The target is the cadmium resistance transcriptional regulatory protein CadC, from Actinomycetota: MTDESCELLCLDLPEAERVRSLVPSAEVAGVSAARLRALADPTRLRVAMALSAAGGELCVCDLAWVVGASSGLVSHHLRLLRSSGLAASRREGKMVMYTLTEPGEALLRSVTDSTVGSQATS

The starting design is a 63-residue minibinder: SEVEVSIEDLEELLEFPPGEFEADIEETIAALRSPEGASPEVQRRYYELLDRYYADAKASRLQ

This is the structural model for those sequences.
Amino acid sequence: MTDESCELLCLDLPEAERVRSLVPSAEVAGVSAARLRALADPTRLRVAMALSAAGGELCVCDLAWVVGASSGLVSHHLRLLRSSGLAASRREGKMVMYTLTEPGEALLRSVTDSTVGSQATS
Amino acid sequence: SEVEVSIEDLEELLEFPPGEFEADIEETIAALRSPEGASPEVQRRYYELLDRYYADAKASRLQ
């Protein structure tokens, strides 16, 4: 078998037990992991970034223009963001307006802080 | 690449106001659920439907 069964800790036992008690359950961690996966697509990330930059509501047509993608592709990614709790929608006549939720803003900030930058265009 | 055809995306449009597109959306869902699935012809109709739907929504905004 593997040597991965660690019987000896680098921490003393009281500290190790304290740390173990503070780690969330696998179920709780799974919720956070699912939200992280929701941004693990470059197009979907760009859609989320556009919502964040607008600071308000955008419709599918606005987002399609901004991102340089078809309305169908943008709508697809908006559905996925909404189902993950990272975006919200509101009806306005025939249009649906989208915003980031507070969890969406927080998560986007953590993964795009200075590492992605603005996307170059030719 | 482009998004693959998605029954879930079409079902969401029925919850948005489908307007005049309700029958086309339901027929396209039925075609995608058939054993033949997303043939090239059904895929072309899918993308054409989405283009028309969002063009109509954009036109209504400009009023």

The site includes a helix carrying the target's Ser75, His76, Arg79 and Arg82, and strands carrying its Met95 and Val96. From binder helix 1, Asp9 and Glu12 pair with the two arginines. The binder's loop residue Phe16 rests on target Val96, while its helix 3 sets Tyr54 against target Val60, Ser71 and Ser75. All structures and outcomes here are model predictions, untested by experiment.

Each variant mutates the current lead, meaning the best binder so far.

## Variant 1

How do Glu8→Asp, Asp9→Glu and Asp56→Ser affect the predicted favourability of binding?

Result: It goes down. In the lead, Asp9 engages target His76 and Arg79, Glu8 grazes that arginine, and Asp56 pairs with target Lys94. The variant cannot be placed reliably, and no single mutation can be blamed.

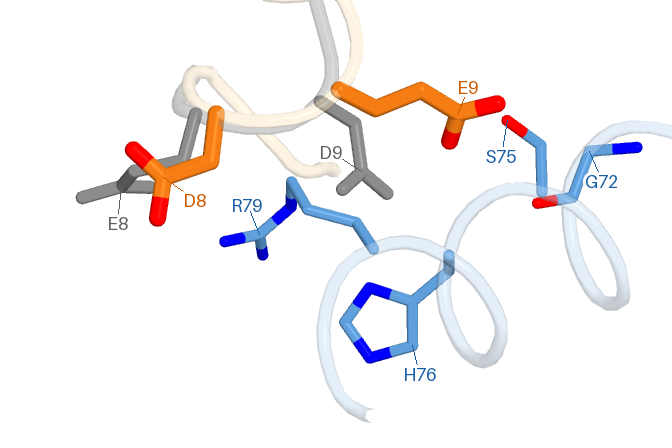
Asp9→Glu and Glu8→Asp are overlaid on the lead's pose near target His76 and Arg79, with old side chains gray, new ones orange and target residues blue. The close-ups each come from a single predicted structure, whose polar contacts are dashed; the text counts only contacts that most of the models share.

## Variant 2

Does Glu12→Arg bring stronger predicted binding than the current lead's?

Result: No, it weakens greatly. Glu12 forms a salt bridge with target Arg82 and lies against Arg79. The replacement yields no dependable pose, plausibly because it is repelled by both arginines.

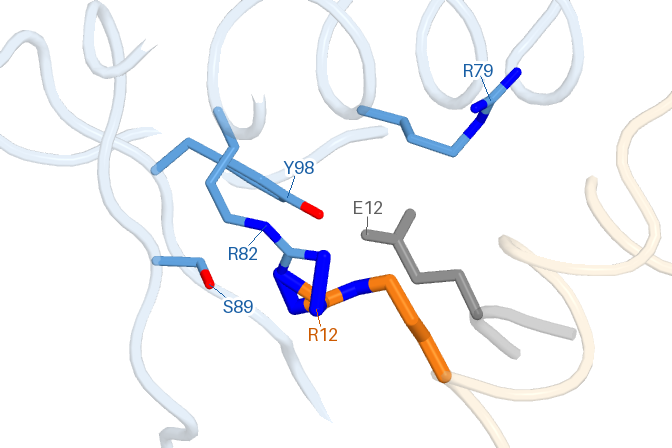
Glu12→Arg is shown beside target Arg79 and Arg82.

## Variant 3

What is the predicted effect of Glu8→Leu and Arg61→Leu on binding?

Result: Neutral. Leu8 makes no lasting contact, and Leu61 still touches target Met95 but loses the salt bridge to Asp62. The binder shifts, and its Tyr46 replaces Asp9 in hydrogen bonding to target His76, perhaps compensating. The starting design remains the lead.

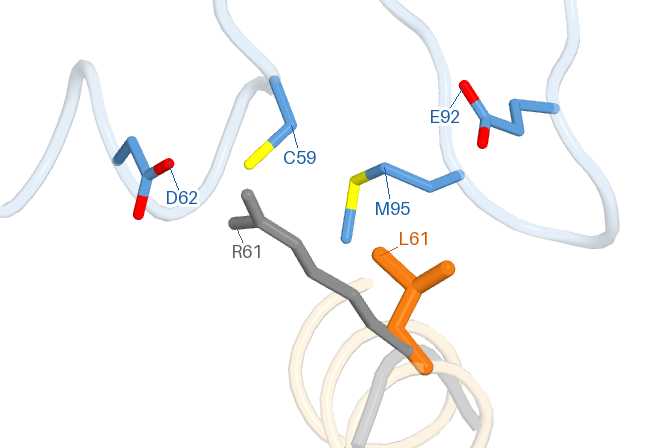
Arg61→Leu is shown near target Asp62, Glu92 and Met95.

## Variant 4

What happens to the computed favourability of binding with Glu12→Arg and Arg61→Lys?

Result: It falls sharply. The original residues form salt bridges with target Arg82 and Asp62, respectively, and the variant has no reliable pose. Charge reversal at position 12 is very costly alone, so the part played by Lys61 is unclear.

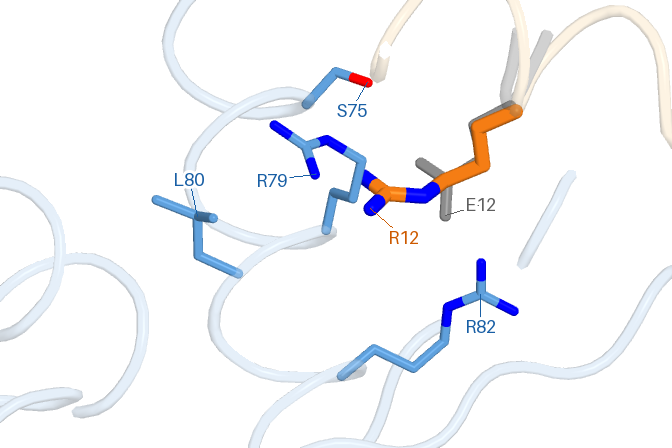
Glu12→Arg is overlaid on the lead's pose near target Arg79 and Arg82.

## Variant 5

Is Tyr54→Trp expected to strengthen binding?

Result: Yes, stronger binding is predicted, and this becomes the current lead. Trp54 keeps the tyrosine's contacts with target Val60, Ser71 and Ser75, though here without the hydrogen bond to Ser75. The larger ring probably covers this surface more fully.

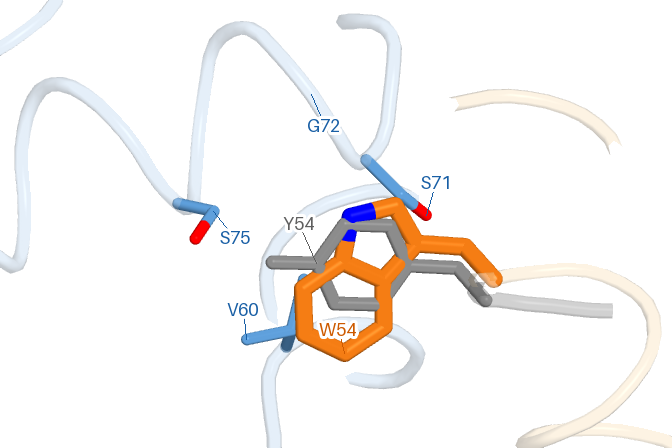
Tyr54→Trp is shown against target Val60, Ser71 and Ser75.

## Variant 6

What is the modelled effect of Asp9→His and Phe16→Met on binding?

Result: Negative. His9 lies against target Ser75 and Arg79, giving up the aspartate's hydrogen bond to His76 and salt bridge to Arg79. Met16 keeps the contact with target Val96. The pose also shifts, and the two mutations' effects cannot be separated here.

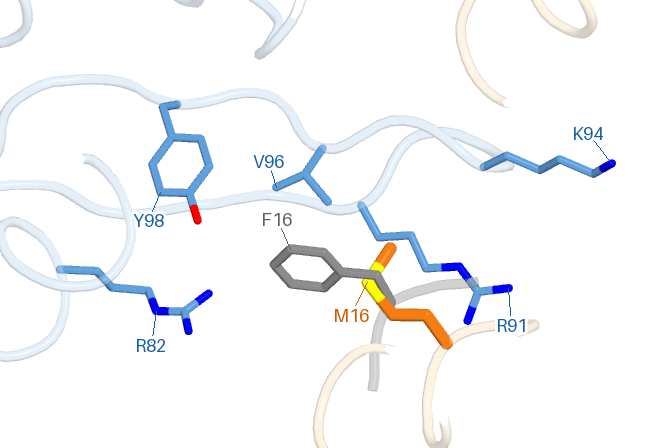
Phe16→Met is shown near target Arg91, Lys94 and Val96.

## Variant 7

How does the predicted favourability of binding respond to Asp9→His, Glu12→Asp and Lys58→Leu?

Result: It goes up, and all three mutations are carried forward. In a shifted pose, Asp12 forms salt bridges with both target Arg79 and Arg82, where glutamate paired only with Arg82. This may make up for the charge removed by His9, which again meets target Ser75 and Arg79. Leu58 keeps the contact with target Cys61, and binder Phe16 moves from target Val96 to Arg91. The credit belongs to the combination.

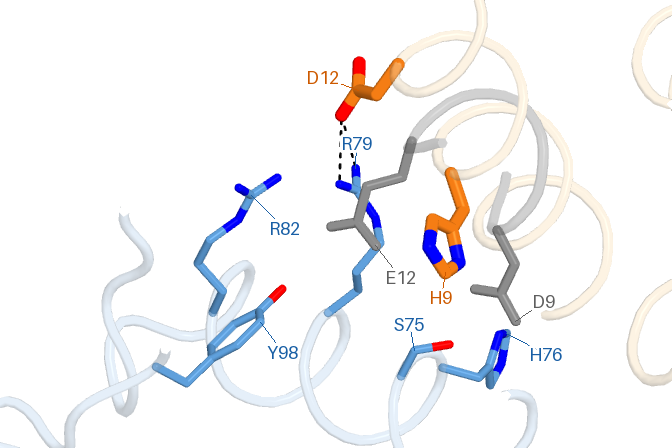
Glu12→Asp and Asp9→His are shown with target Ser75, His76, Arg79 and Arg82.

## Variant 8

Does Phe16→Met alone bring stronger predicted binding than the current lead's?

Result: No, it weakens greatly. Met16 retains target Arg91 and adds Val96, so local contacts do not explain the loss. The cause may lie elsewhere: binder Val5 leaves target His76 and Leu80, and binder Tyr46 no longer rests on that histidine.

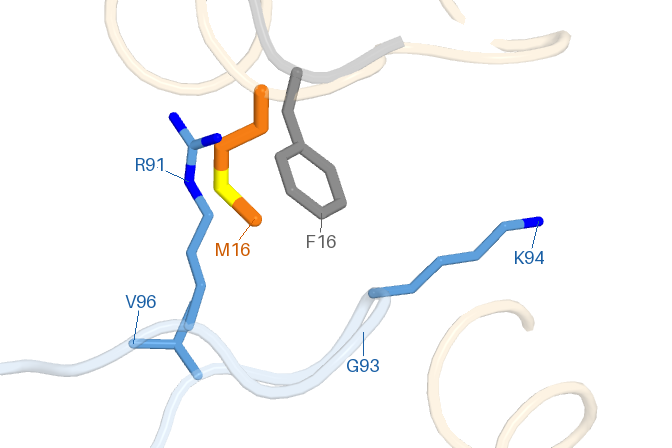
Phe16→Met is shown beside target Arg91 and Val96.

## Variant 9

What is the computed effect of Val5→Tyr, Asp51→Asn and Trp54→Ser on binding?

Result: Negative, and strongly so. In the lead, Val5 touches target His76 and Leu80, Asp51 hydrogen bonds to target Ser70 and the Gly72 backbone, and Trp54 spans target Val60, Ser71, Ser75, Met95 and Val96. No trustworthy pose remains. Losing the large ring is a likely cause, but is not tested alone.

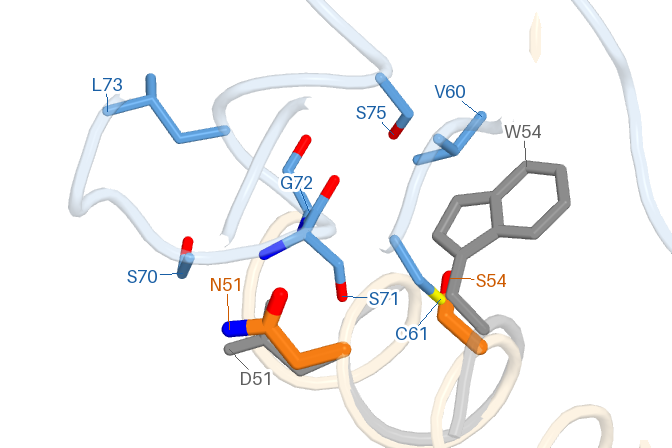
Trp54→Ser and Asp51→Asn are overlaid on the lead's pose near target Val60, Ser70, Gly72 and Ser75.

## Variant 10

How does Asp12→Leu affect the modelled favourability of binding?

Result: It goes down. The salt bridges to target Arg79 and Arg82 disappear, leaving Leu12 only brushing Arg79. Leucine resembles aspartate in shape, which suggests that charge is what matters here.

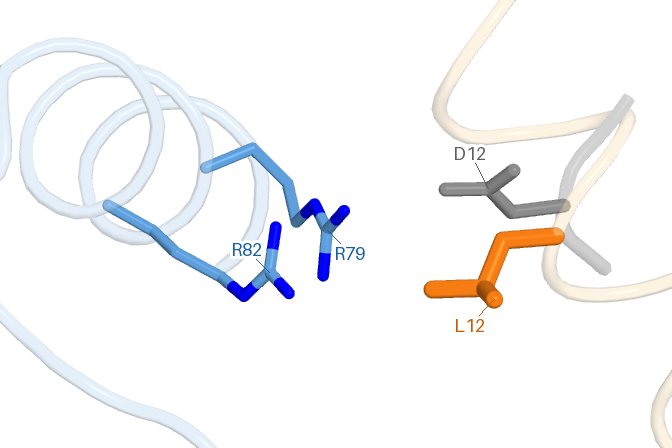
Asp12→Leu is shown with target Arg79 and Arg82.

## Variant 11

Are Phe16→Tyr, Asp51→Lys and Arg61→Lys predicted to tighten binding?

Result: No, much weaker binding is expected. In the lead, these positions meet target Arg91, the Ser70 and Gly72 pair, and Glu92, respectively. The variant's placement is uncertain. Lysine cannot accept hydrogen bonds as Asp51 does, which may contribute.

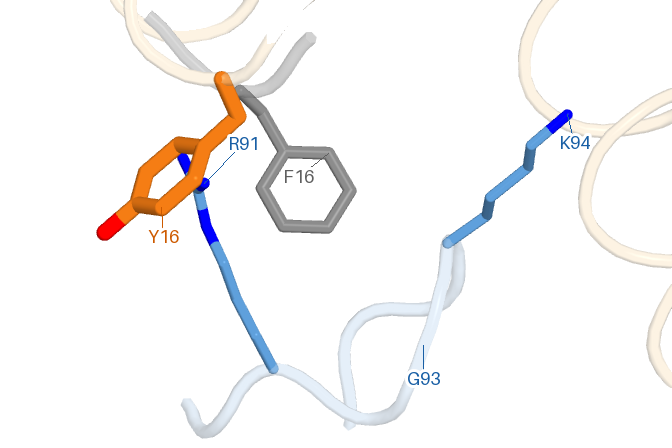
Phe16→Tyr is overlaid on the lead's pose near target Arg91, Gly93 and Lys94.

## Variant 12

What is the predicted effect of Phe16→Leu, Asp51→Gln and Leu58→Phe on binding?

Result: Negative. Leu16 and Phe58 preserve the contacts with target Arg91 and Cys61, but Gln51 only skims target Ser70, Ser71 and Gly72, without the aspartate's hydrogen bonds. A short acid probably suits the start of this target helix better, although the other mutations may share the cost.

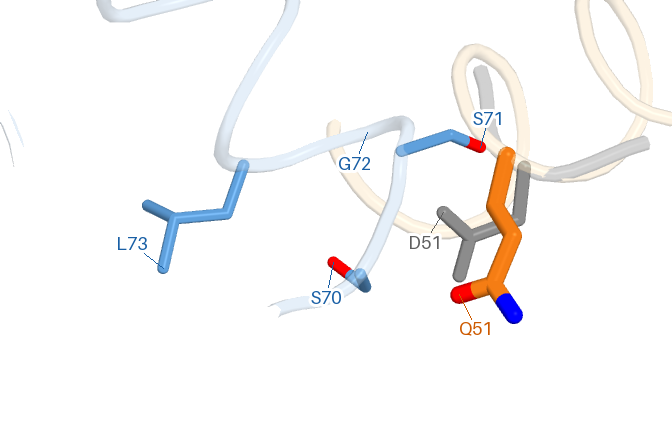
Asp51→Gln is shown beside target Ser70, Ser71 and Gly72.

## Variant 13

What do Leu58→Lys and Arg61→Lys do to the computed favourability of binding?

Result: It drops steeply. In the lead, Leu58 sits on target Cys61 and Arg61 pairs with target Glu92, whereas the variant has no credible pose. Earlier leads tolerate Lys58, and Lys61 retains the charge, so contacts do not readily explain so large a loss.

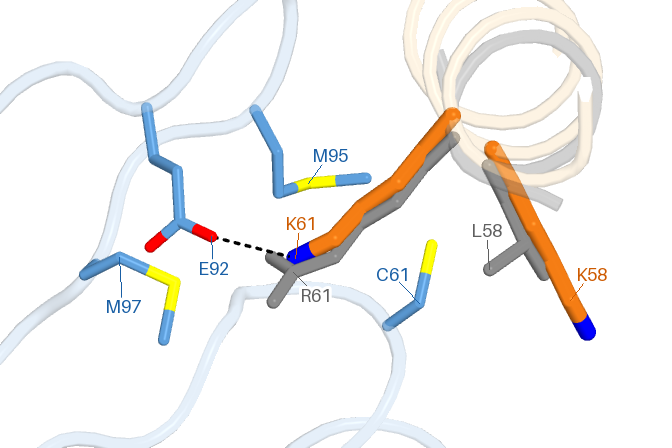
Arg61→Lys and Leu58→Lys are shown near target Cys61, Glu92 and Met95.

## Variant 14

Do Phe16→Met and Tyr47→Thr bring stronger predicted binding than the current lead's?

Result: Yes, and this becomes the current lead. Met16 reaches target Lys94 and Val96 as well as Arg91. Thr47 keeps the tyrosine's contact with target Gly72 but releases Leu73 and His76. Only Thr47 distinguishes this design from variant 8, so it accounts for the recovery when Met16 is present, perhaps by giving the binder room to settle.

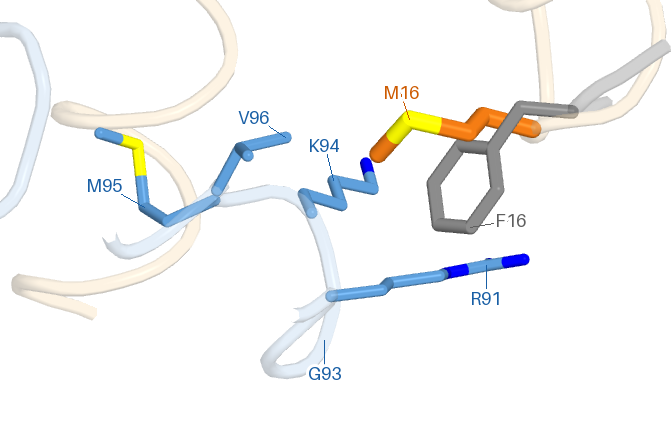
Phe16→Met is shown among target Arg91, Lys94 and Val96.

## Variant 15

What is the modelled effect of Thr47→Met on binding?

Result: Negative, by a wide margin. Thr47 sits against target Gly72, and methionine gives no reliable pose. Crowding is possible, but earlier leads accommodate tyrosine here, so size alone is an incomplete explanation.

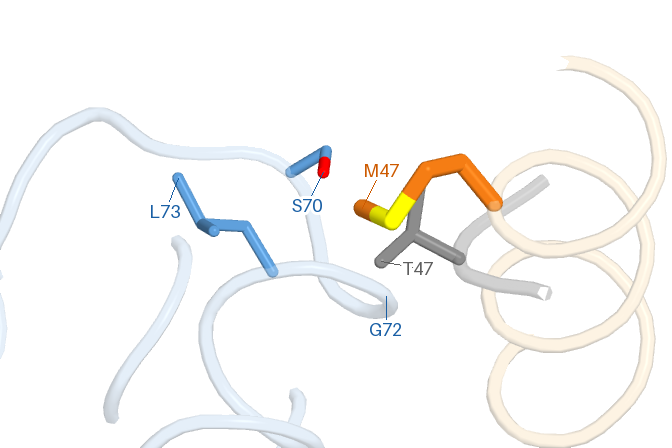
Thr47→Met is shown near target Ser70, Gly72 and Leu73.

## Variant 16

How is the predicted favourability of binding affected by His9→Asp and Leu58→Asn?

Result: It falls greatly. The lead's His9 lies against target Ser75 and Arg79, and its Leu58 against target Cys61. The variant cannot be positioned with confidence. Since earlier leads carry Asp9, polar Asn58 is a reasonable suspect, but neither mutation is isolated.

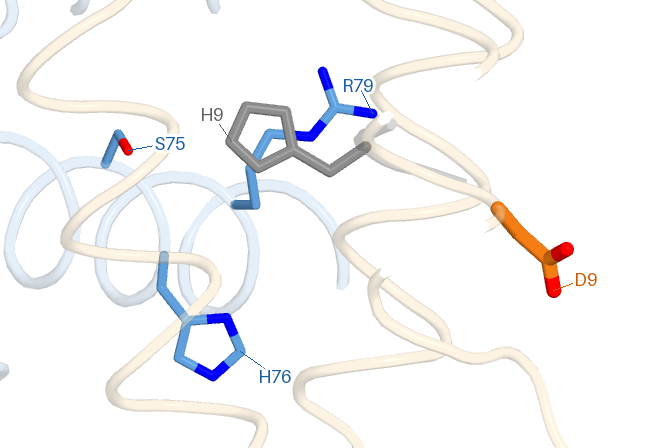
His9→Asp is overlaid on the lead's pose near target Ser75, His76 and Arg79.

## What CadC wants from a binder

The best design is variant 14, predicted to bind far better than the start: SEVEVSIEHLEDLLEMPPGEFEADIEETIAALRSPEGASPEVQRRYTELLDRYWADALASRLQ

It carries Asp9→His, Glu12→Asp, Phe16→Met, Tyr47→Thr, Tyr54→Trp and Lys58→Leu.

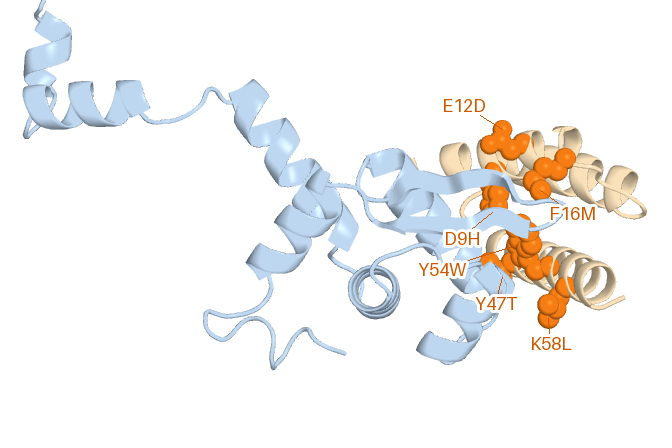
The final complex is shown with the target pale blue, the binder pale orange and side chains that differ from the start as orange spheres.

On binder helix 1, the predictions favour an acid at position 12 facing target Arg79 and Arg82, accompanied by His9 against target Ser75 and Arg79. On helix 3, they favour a broad aromatic, Trp54, across target Val60, Ser71, Ser75, Met95 and Val96, and probably a short hydrogen bond acceptor, Asp51, at target Ser70 and Gly72.

Methionine at loop position 16 is favoured only alongside the small Thr47. Nonpolar Leu58 on target Cys61, positive Arg61 beside target Glu92, and hydrogen bonds from binder Glu2 and Tyr46 to target His76 extend the modelled interface, though none is tested alone.

The predictions argue against arginine or leucine at binder position 12 and methionine at 47. Less certainly, because those mutations come in groups, they also disfavour shrinking Trp54, replacing Asp51 or making position 58 polar in the later leads.